# Substitutions in a minibinder against ribosome-binding factor A

The target was ribosome-binding factor A from Clostridia.

Target sequence: MRKNSIKNTRINGEVQKALAEIIRGGIKDPRISPLTSVVAVEVSPDLKTCKAWISVLGEEGMQKDTLEGLKSATGYIKNQLAKEVNLRNTPEITFIMDQSIAYGVNMSRLINEVNGGGE

Starting binder sequence: HEALRRARKRRELIARYYELKDKYEDIIAREGSELAQRELNFITQAFLYFMDNPDSAPEFDLAIRIIEAFL

The predicted pose of the binder on its target:
């Protein structure tokens, strides 16, 4: 699997930045954590589909709530994306939890909480 | 004096972010690493949130420490 698709990289970057701004800028859904990051985007070459990987700094329950809130707001997000990036076709967005950064966050928090010793 | 400590902490966190940014941009330019791009995207959005929400310094500090540990 090659990582050198320059056209897709440019479009992916523009969409990633726009999605990050839309999410930070105020989706009024309390399930969505303010510490939500769009870490990667993959837009199909025909612009019909878009995968958006998100990472949430927080506990696993907050991560799941954020994902559900984003799924519920997909229509709003798609409309805002159309305004921000000015694409002829606005893709359907699928939100996916990124596990790479969330894994590191969980390990760091576990280390910080390790002092409840019942020996 | 608390205002000085907060200003000093803010400057520290911002400087650490830009140091991370420089390192990750170099890795991405040299290798095109998708993982490095994801890590940079994560810390950059944490930085932007912190700049708008100074009370979130503890959360941003944690995000910085997580990313620093990857290096």
């Amino acid at each position: 699997m090659r990582k050198n698709s320059i056209k897709n990289t440019r479009i992916n970057g523009e969409v990633q930045k726009a999605l990050a701004e839309i999410i930070r800028g105020g989706i009024k859904d309390p399930r969505i954590s303010p510490l939500t990051s769009v870490v990667a985007v993959e837009v199909s070459p025909d612009l019909k589909t878009c995968k958006a990987w998100i990472s949430v700094l927080g506990e696993e329950g907050m991560q799941k709530d954020t994902l559900e809130g984003l799924k519920s707001a997909t229509g709003y997000i798609k409309n805002q994306l159309a305004k921000e990036v000015n694409l002829r076709n606005t893709p359907e967005i699928t939100f996916i939890m990124d596990q790479s950064i969330a894994y590191g966050v969980n390990m760091s928090r576990l280390i910080n909480e390790v002092n409840g010793g019942g020996e | 004096h608390e205002a000085l400590r907060r200003a000093r902490k803010r400057r520290e966190l911002i400087a650490r972010y830009y140091e991370l940014k420089d390192k990750y941009e170099d890795i991405i330019a040299r290798e095109g690493s998708e993982l490095a791009q994801r890590e940079l995207n994560f810390i950059t959005q944490a930085f932007l949130y912190f700049m708008d929400n100074p009370d979130s310094a503890p959360e941003f500090d944690l995000a910085i420490r997580i990313i620093e540990a990857f290096l």

All structures and outcomes described here were predicted computationally, and none was tested by experiment.

## Trial 1: Glu39Ile/Gln45Asn/Leu48Glu/Ile67Leu

The predicted effect of Glu39Ile/Gln45Asn/Leu48Glu/Ile67Leu on binding was a reduction relative to the reference (the best design so far, here the starting one). In binder helix 2, Gln45 had lain against target Ala20, Ser37 and Val38, hydrogen bonding to the Val38 backbone. The shorter Asn45 bonded instead to target Arg24, Ser37 and the Thr36 backbone. Binder Ile39 settled against target Ile101, Glu48 stayed on target Arg24, and position 67 made no lasting contact. No single substitution could be blamed.

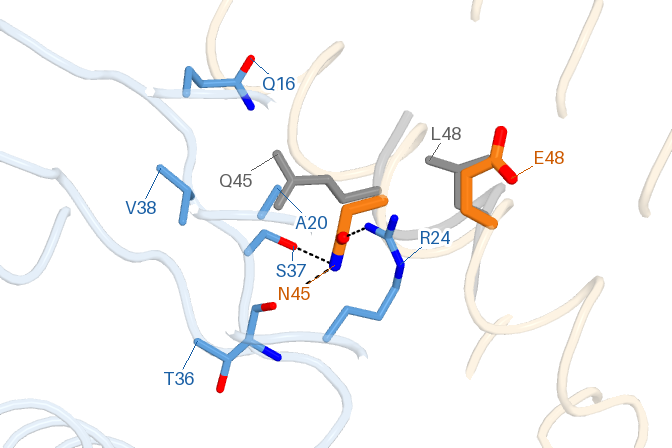
Gln45Asn/Leu48Glu near target Ala20, Arg24, Ser37 and Val38, with old side chains gray, new ones orange and target residues blue. Throughout, dashed lines are the polar contacts of just the one model drawn; the text follows the consensus of the predictions, so the two can differ.

## Trial 2: Ile27Glu/Gln45Asn/Leu48His/Pro58Glu

The Ile27Glu/Gln45Asn/Leu48His/Pro58Glu variant was predicted to engage the target about as strongly as the reference did, and was not kept. Binder Asn45 repeated its new hydrogen bonds, His48 rested on target Arg24, and positions 27 and 58 lay clear of the target. The binder shifted, gaining contacts that included Leu62 with target Leu110 and Glu113, and losing others such as Ile66 with target Val105. These changes may have offset one another.

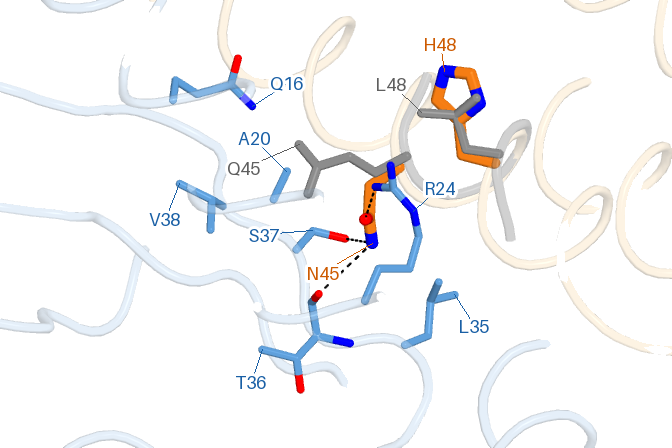
Gln45Asn/Leu48His near target Arg24, Thr36, Ser37 and Val38.

## Trial 3: Leu35Asn/Ile66Gly

Leu35Asn/Ile66Gly gave a far worse predicted binder, which could not be placed reliably on the target. Binder Leu35 had only grazed target Ser100, whereas Ile66, in helix 3, had rested on target Val105. Glycine removes that hydrophobic side chain and tends to destabilize helices, making it the likelier cause, although it was not tested alone.

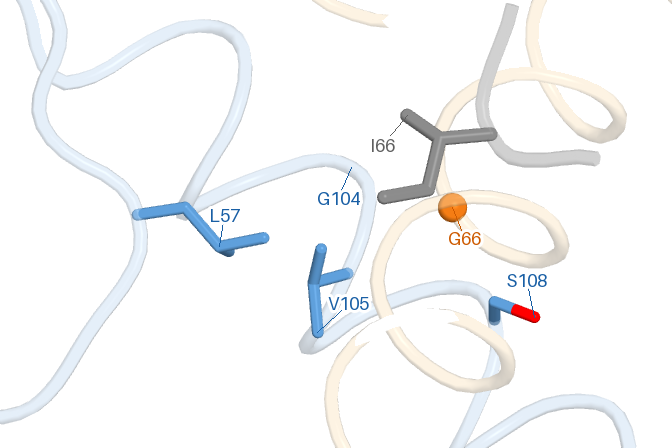
Ile66Gly near target Leu57, Gly104, Val105 and Ser108.

## Trial 4: Glu39Arg/Glu59Thr

Taken as a pair, Glu39Arg/Glu59Thr appeared to disfavor predicted binding strongly. Binder Glu39 had brushed target Ile101, and Glu59, in helix 3, had lain against the target loop residue Leu35. The variant had no well-defined binding mode, so lost packing could not be distinguished from the effect of a more positive charge.

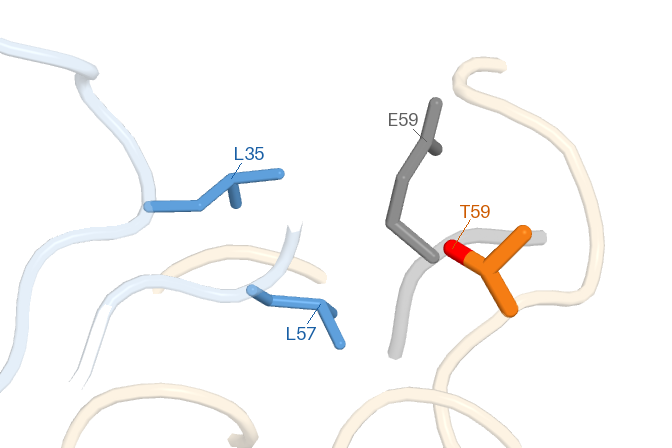
Glu59Thr, laid onto the earlier design's pose, near target Leu35 and Leu57.

## Trial 5: Leu48Asp/Pro58Ser/Asp61Glu/Phe70Lys

Taken as a whole, the Leu48Asp/Pro58Ser/Asp61Glu/Phe70Lys variant was expected to bind far more tightly than the reference, and replaced it. Near the end of binder helix 3, Phe70 had only skimmed target Ser100 and Gly104. Lys70 lay along target Ile101 and hydrogen bonded to the backbone of Ser100, Ile101 and Tyr103. Its flexible chain ends in an ammonium group that can donate to carbonyl oxygens, as a phenyl ring cannot.

Helix 3 also engaged the target's C-terminal helix. The longer binder Glu61 reached target Val114, Leu62 met target Leu110 and Ile111, and Arg65 formed a salt bridge with target Glu113. Binder Ser58 made only marginal contact, and Asp48 remained on target Arg24. All four substitutions were carried forward, with their individual shares unresolved.

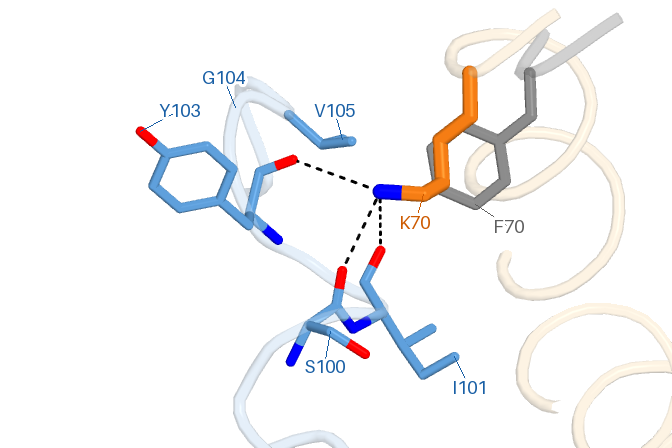
Phe70Lys near target Ser100, Ile101, Tyr103 and Gly104.

## Trial 6: Arg38Tyr/Lys70Phe

The effect of Arg38Tyr/Lys70Phe on computed binding, judged against the new reference, was a large reduction, with no dependable placement on the target. Binder Arg38, in helix 2, had covered the target strand at Val39 and Ala40 and paired with Asp98. Tyrosine cannot supply that salt bridge, nor phenylalanine the hydrogen bonds of binder Lys70, so either loss may have mattered.

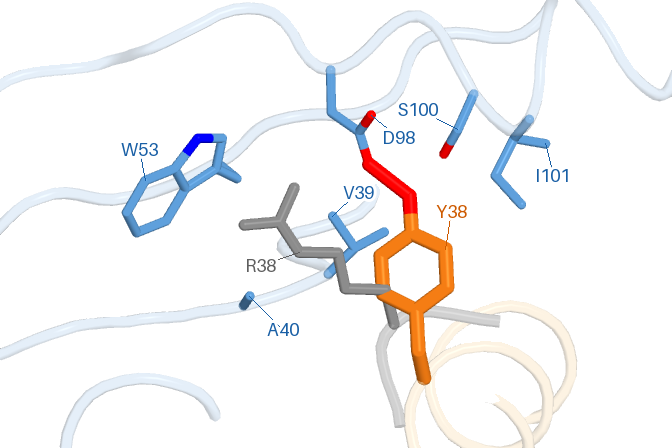
Arg38Tyr near target Val39, Ala40, Trp53 and Asp98.

## Trial 7: Phe42Tyr/Leu62Thr/Ile66Val/Lys70His

The Phe42Tyr/Leu62Thr/Ile66Val/Lys70His variant was predicted to engage the target far less strongly than the reference did, and its position was uncertain. Binder Phe42, Leu62 and Ile66 had together covered a hydrophobic surface formed by target Leu57, Ile101, Val105, Met107, Leu110 and Ile111. Smaller or more polar side chains probably suited it poorly, and histidine lacks the reach of binder Lys70.

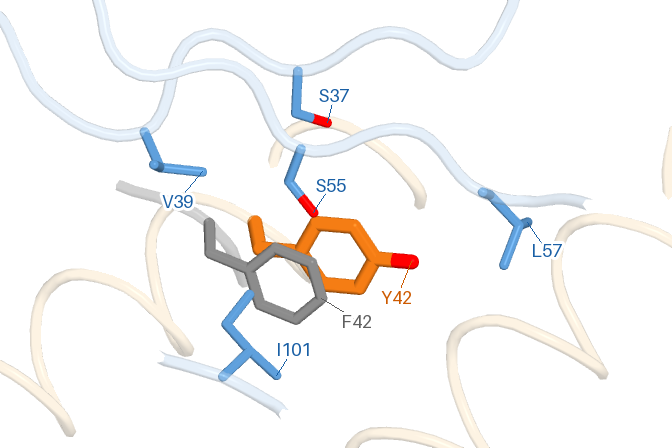
Phe42Tyr near target Val39, Ser55, Leu57 and Ile101.

## Trial 8: Ala15Glu/Thr44Ile/Gln45Asn/Leu62Met

Ala15Glu/Thr44Ile/Gln45Asn/Leu62Met was modelled as a far worse binder than the reference. Binder Asn45 kept the hydrogen bond to target Val38 but no longer reached Ala20. Binder Met62 exchanged target Met107 for Val114, while Ile66 lost target Ile101 and Phe42 gained target Val39. Positions 15 and 44 made no persistent contact. These modest changes did not explain so large a loss.

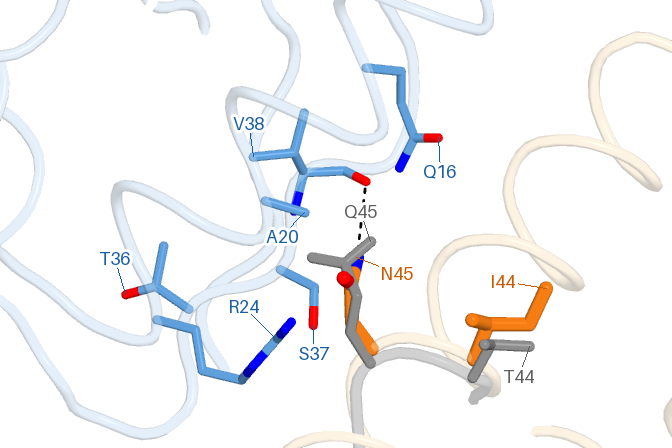
Thr44Ile/Gln45Asn near target Ala20, Ser37 and Val38.

## Trial 9: Asp52Gln/Lys70Phe

Taken together, Asp52Gln/Lys70Phe appeared to disfavor modelled binding heavily. In binder helix 2, Asp52 had formed a salt bridge with target Arg24, which the neutral Gln52 scarcely contacted. Binder Phe70 rested on target Gly104 without the backbone hydrogen bonds of lysine, and helix 3 lost contact with target Ile111 and Val114. Either missing polar interaction could have contributed.

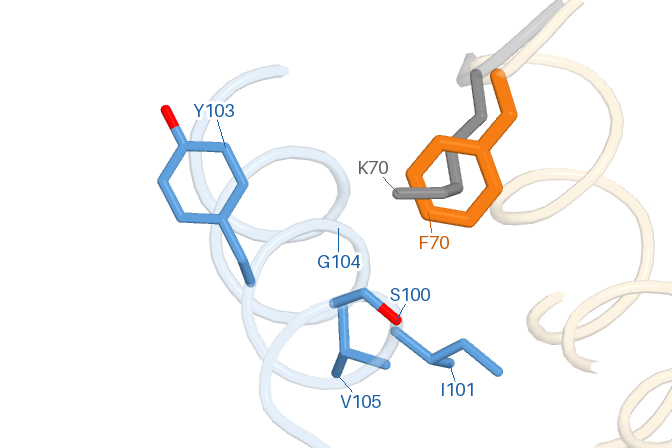
Lys70Phe near target Ser100, Ile101, Tyr103 and Gly104.

## Trial 10: Lys9Arg/Ala46Leu

The Lys9Arg/Ala46Leu variant was expected to bind more tightly than the reference, and both substitutions were carried into a new reference. In binder helix 2, Ala46 had made no lasting contact, whereas Leu46 reached target Leu35 and Leu57, both hydrophobic loop residues. Packing nearby rearranged, with target Leu57 meeting binder Leu62 in place of Phe42 and Ile66. Binder Arg9, in helix 1, only grazed target Val114, so the added nonpolar bulk at position 46 was the likelier source of the gain, though it was not isolated.

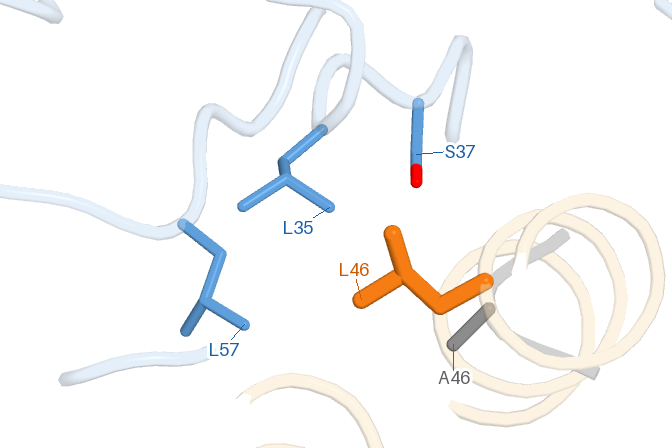
Ala46Leu near target Leu35, Ser37 and Leu57.

## Trial 11: Glu39Phe/Leu62Lys

The predicted effect of Glu39Phe/Leu62Lys on binding was a large reduction from the reference, and no reliable complex emerged. Binder Leu62 had sat among target Leu57, Leu110 and Ile111, where a charged lysine would probably be costly to bury. Crowding of target Ile101 by binder Phe39 could not be excluded.

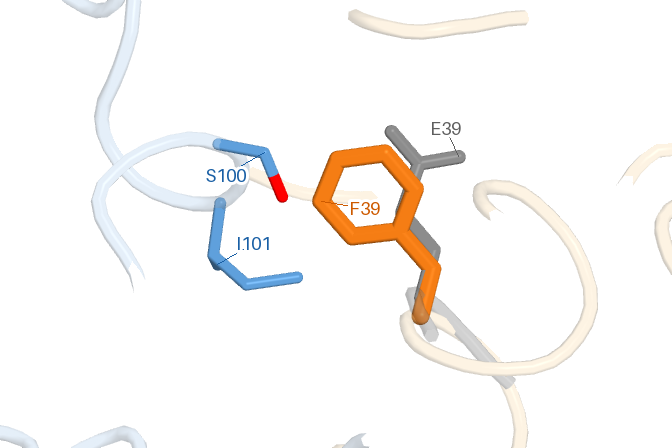
Glu39Phe, laid onto the earlier design's pose, near target Ser100 and Ile101.

## Trial 12: Asp48Gln/Lys70Phe

The Asp48Gln/Lys70Phe variant was computed to engage the target less strongly than the reference did. Binder position 48 made only glancing contact before and after. Binder Phe70 again forfeited the backbone hydrogen bonds, and Glu61 and Leu62 lost their packing against the target's C-terminal helix. Together with trial 9, this suggested that Lys70 helped hold binder helix 3 in place.

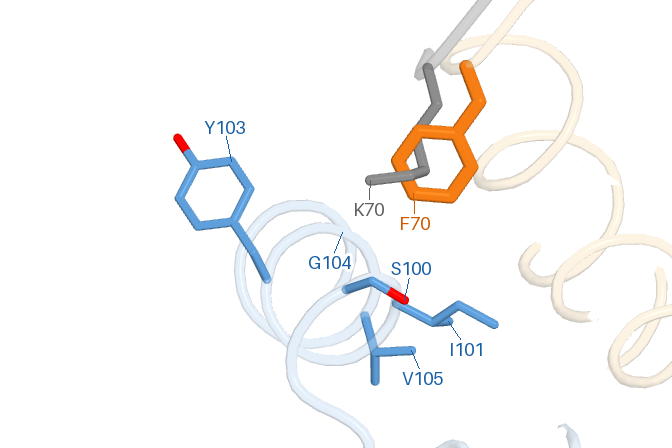
Lys70Phe beside target Ser100, Ile101, Tyr103 and Gly104.

## Trial 13: Arg38Asn/Phe42Thr/Asp48Arg/Asp52Thr

Arg38Asn/Phe42Thr/Asp48Arg/Asp52Thr gave a far worse predicted binder with no settled orientation. The substitutions removed the salt bridge partners of target Asp98 and Arg24, as well as the ring that had covered target Ser55 and Ile101. Binder Arg48 may also have repelled target Arg24.

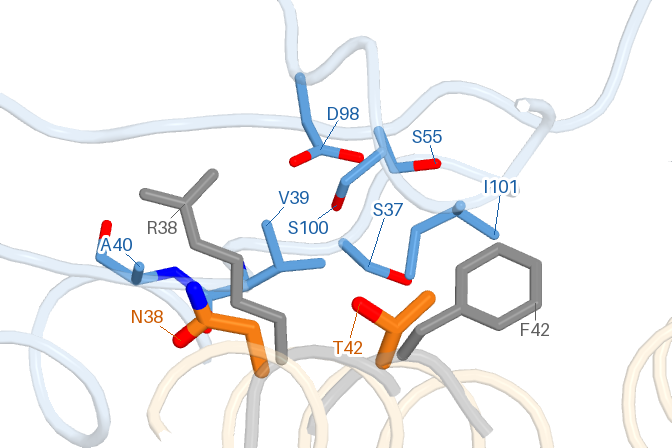
Arg38Asn/Phe42Thr, laid onto the earlier design's pose, near target Val39, Ser55, Asp98 and Ile101.

## Trial 14: Leu35Gly/Asp52Tyr

Taken as a pair, Leu35Gly/Asp52Tyr appeared roughly neutral for predicted binding, and the reference was retained. Binder Gly35 gave up a faint contact with target Ser100, and Tyr52 abandoned the salt bridge to target Arg24. Target Ile101 met binder Ile66 instead of Glu39. Both substituted positions thus seemed tolerant, which pointed toward Ile66Gly in trial 3 and Lys70Phe in trial 9 as the more damaging changes.

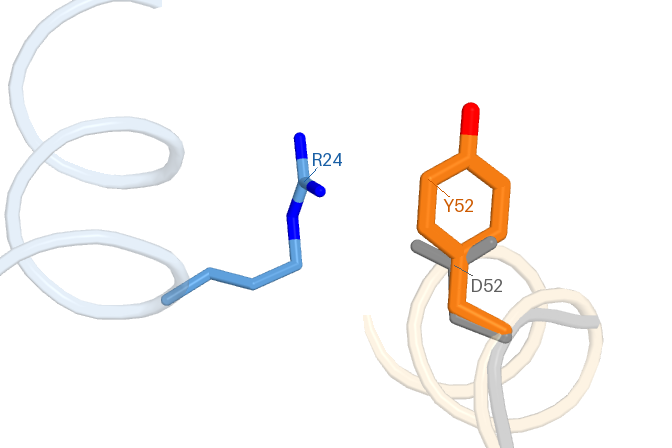
Asp52Tyr near target Arg24.

## Trial 15: Glu39Leu/Asn41Val/Asp48Glu/Ile66Val

The Glu39Leu/Asn41Val/Asp48Glu/Ile66Val variant was expected to bind less tightly than the reference. In binder helix 2, Val41 still touched target Val39 but lacked the amide that had bonded to its backbone. Binder Leu39 and Val66 kept their predecessors' partners, while Gln45 lost target Ala20 and Lys70 lost target Ile101. A new salt bridge from binder Glu48 to target Arg24 apparently did not compensate.

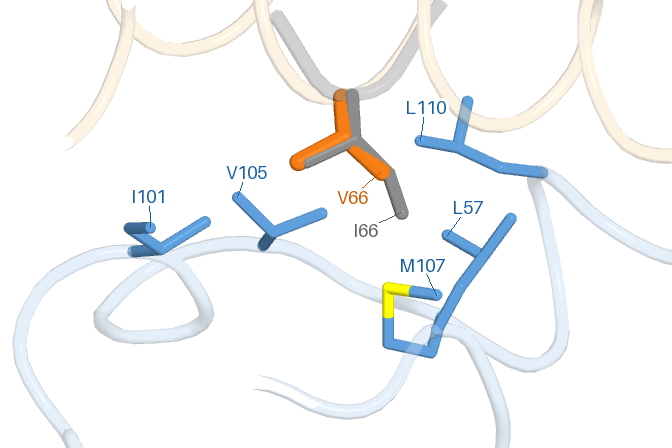
Ile66Val near target Ile101, Val105 and Met107.

## Trial 16: Asn41His/Gln45Met

The effect of Asn41His/Gln45Met on modelled binding was a large reduction from the reference, leaving the bound arrangement uncertain. The two binder amides, a helical turn apart, had hydrogen bonded to the target strand backbone at Val39 and Val38. Histidine has a different geometry and methionine has no amide, so those bonds were probably disrupted.

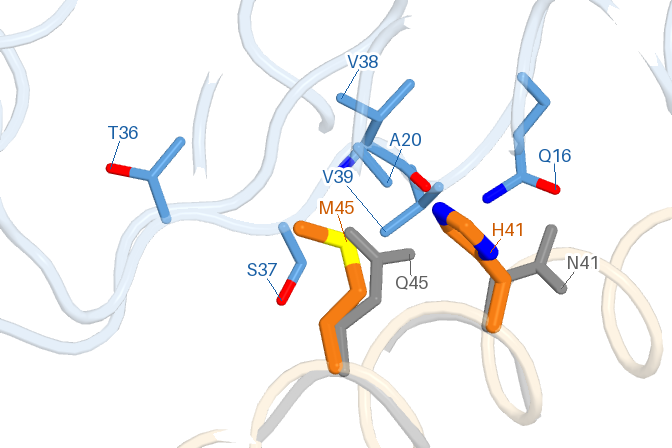
Asn41His/Gln45Met, laid onto the earlier design's pose, near target Ala20, Ser37, Val38 and Val39.

## Trial 17: Asn41Lys/Asp48Trp

The Asn41Lys/Asp48Trp variant was predicted to engage the target far less strongly than the reference did, and could not be positioned with confidence. Binder Lys41 was probably a poor fit where the compact asparagine had bonded to target Val39. The bulk of binder Trp48 beside target Arg24 may have added to the loss.

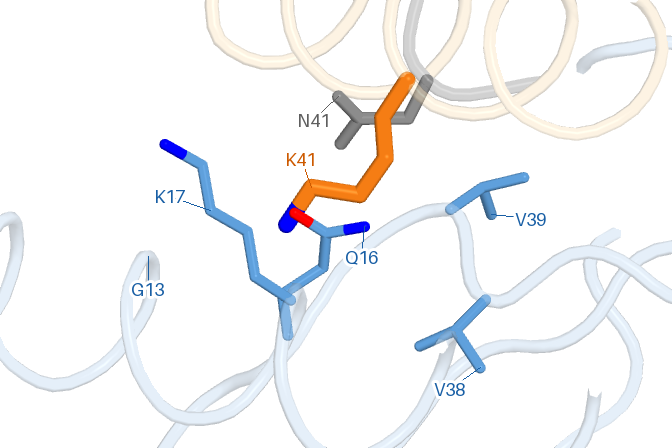
Asn41Lys, laid onto the earlier design's pose, near target Gln16, Lys17, Val38 and Val39.

## Trial 18: Glu39Pro/Tyr49Asn/Glu61Val/Leu62Ala

Glu39Pro/Tyr49Asn/Glu61Val/Leu62Ala was computed to be a far worse binder, with no clear binding mode. Proline may have distorted binder helix 2. The other substitutions shortened binder side chains that had met the target: Tyr49 at target Pro34 and Leu35, Glu61 at target Val114, and Leu62 at target Leu57, Leu110 and Ile111.

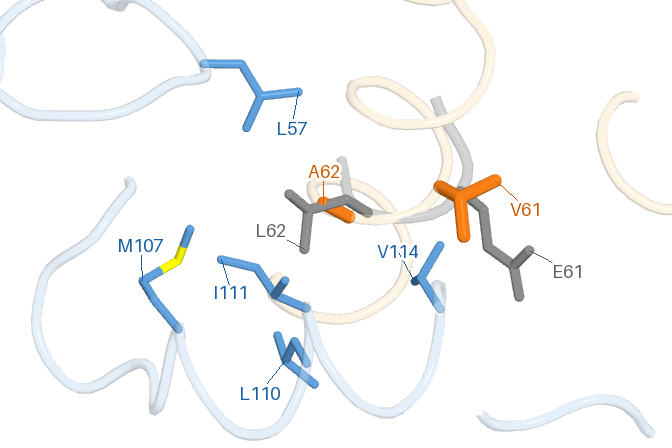
Glu61Val/Leu62Ala, laid onto the earlier design's pose, near target Leu57, Leu110, Ile111 and Val114.

## Trial 19: Tyr49Ser/Lys70Arg

Taken together, Tyr49Ser/Lys70Arg appeared to disfavor predicted binding strongly, and yielded no trustworthy complex. Binder Ser49 lacked the ring that had covered target Pro34 and Leu35. Binder Arg70 kept the positive charge, but its broad guanidinium group may not have fitted the target backbone around Ile101. The two effects were not separated.

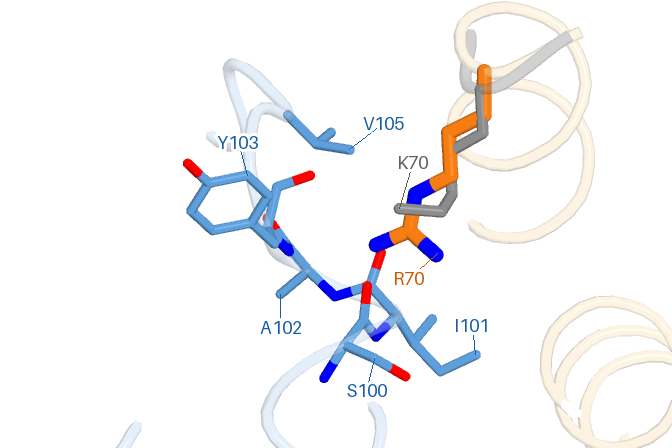
Lys70Arg, laid onto the earlier design's pose, near target Ser100, Ile101 and Tyr103.

## Lys9Arg/Ala46Leu/Leu48Asp/Pro58Ser/Asp61Glu/Phe70Lys

The best design combined the substitutions of trials 5 and 10. It had a confidently modelled interface and was predicted to bind far better than the starting design.

Final binder sequence: HEALRRARRRRELIARYYELKDKYEDIIAREGSELAQRELNFITQLFDYFMDNPDSASEFELAIRIIEAKL

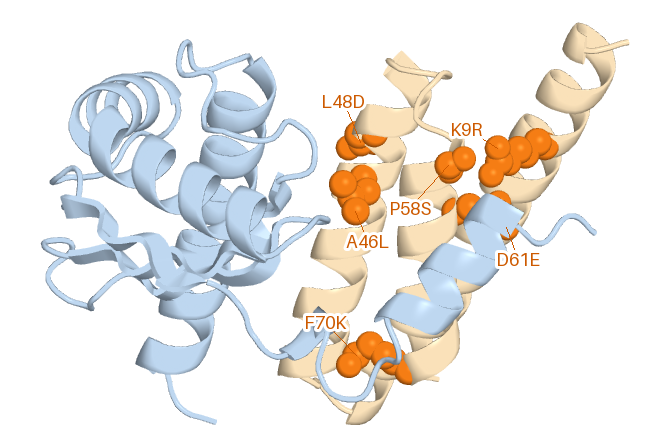
The final complex, with the target pale blue, the binder pale orange and side chains that differ from the start as orange spheres.

On binder helix 2, the predictions favored the amides Asn41 and Gln45 for bonding to the target strand backbone, and a positive Arg38 opposite target Asp98. They also favored large nonpolar or aromatic side chains: Phe42 against target Ser55 and Ile101, Leu46 against target Leu35 and Leu57, and Tyr49 against target Pro34 and Leu35.

On binder helix 3, they favored Lys70 as a donor to the backbone of target Ser100, Ile101 and Tyr103, with aliphatic Leu62 and Ile66 on the target's hydrophobic surface from Val105 to Ile111. Binder Glu61 and Arg65 extended the interface to target Val114 and Glu113, respectively. Contacts with target Arg24 seemed less important.

The predictions disfavored variants that replaced binder Arg38, Asn41 or Lys70, shrank the side chains at 42, 49, 62 or 66, or put a polar or charged residue at 62. Because every trial combined substitutions, these preferences for individual positions remained inferences.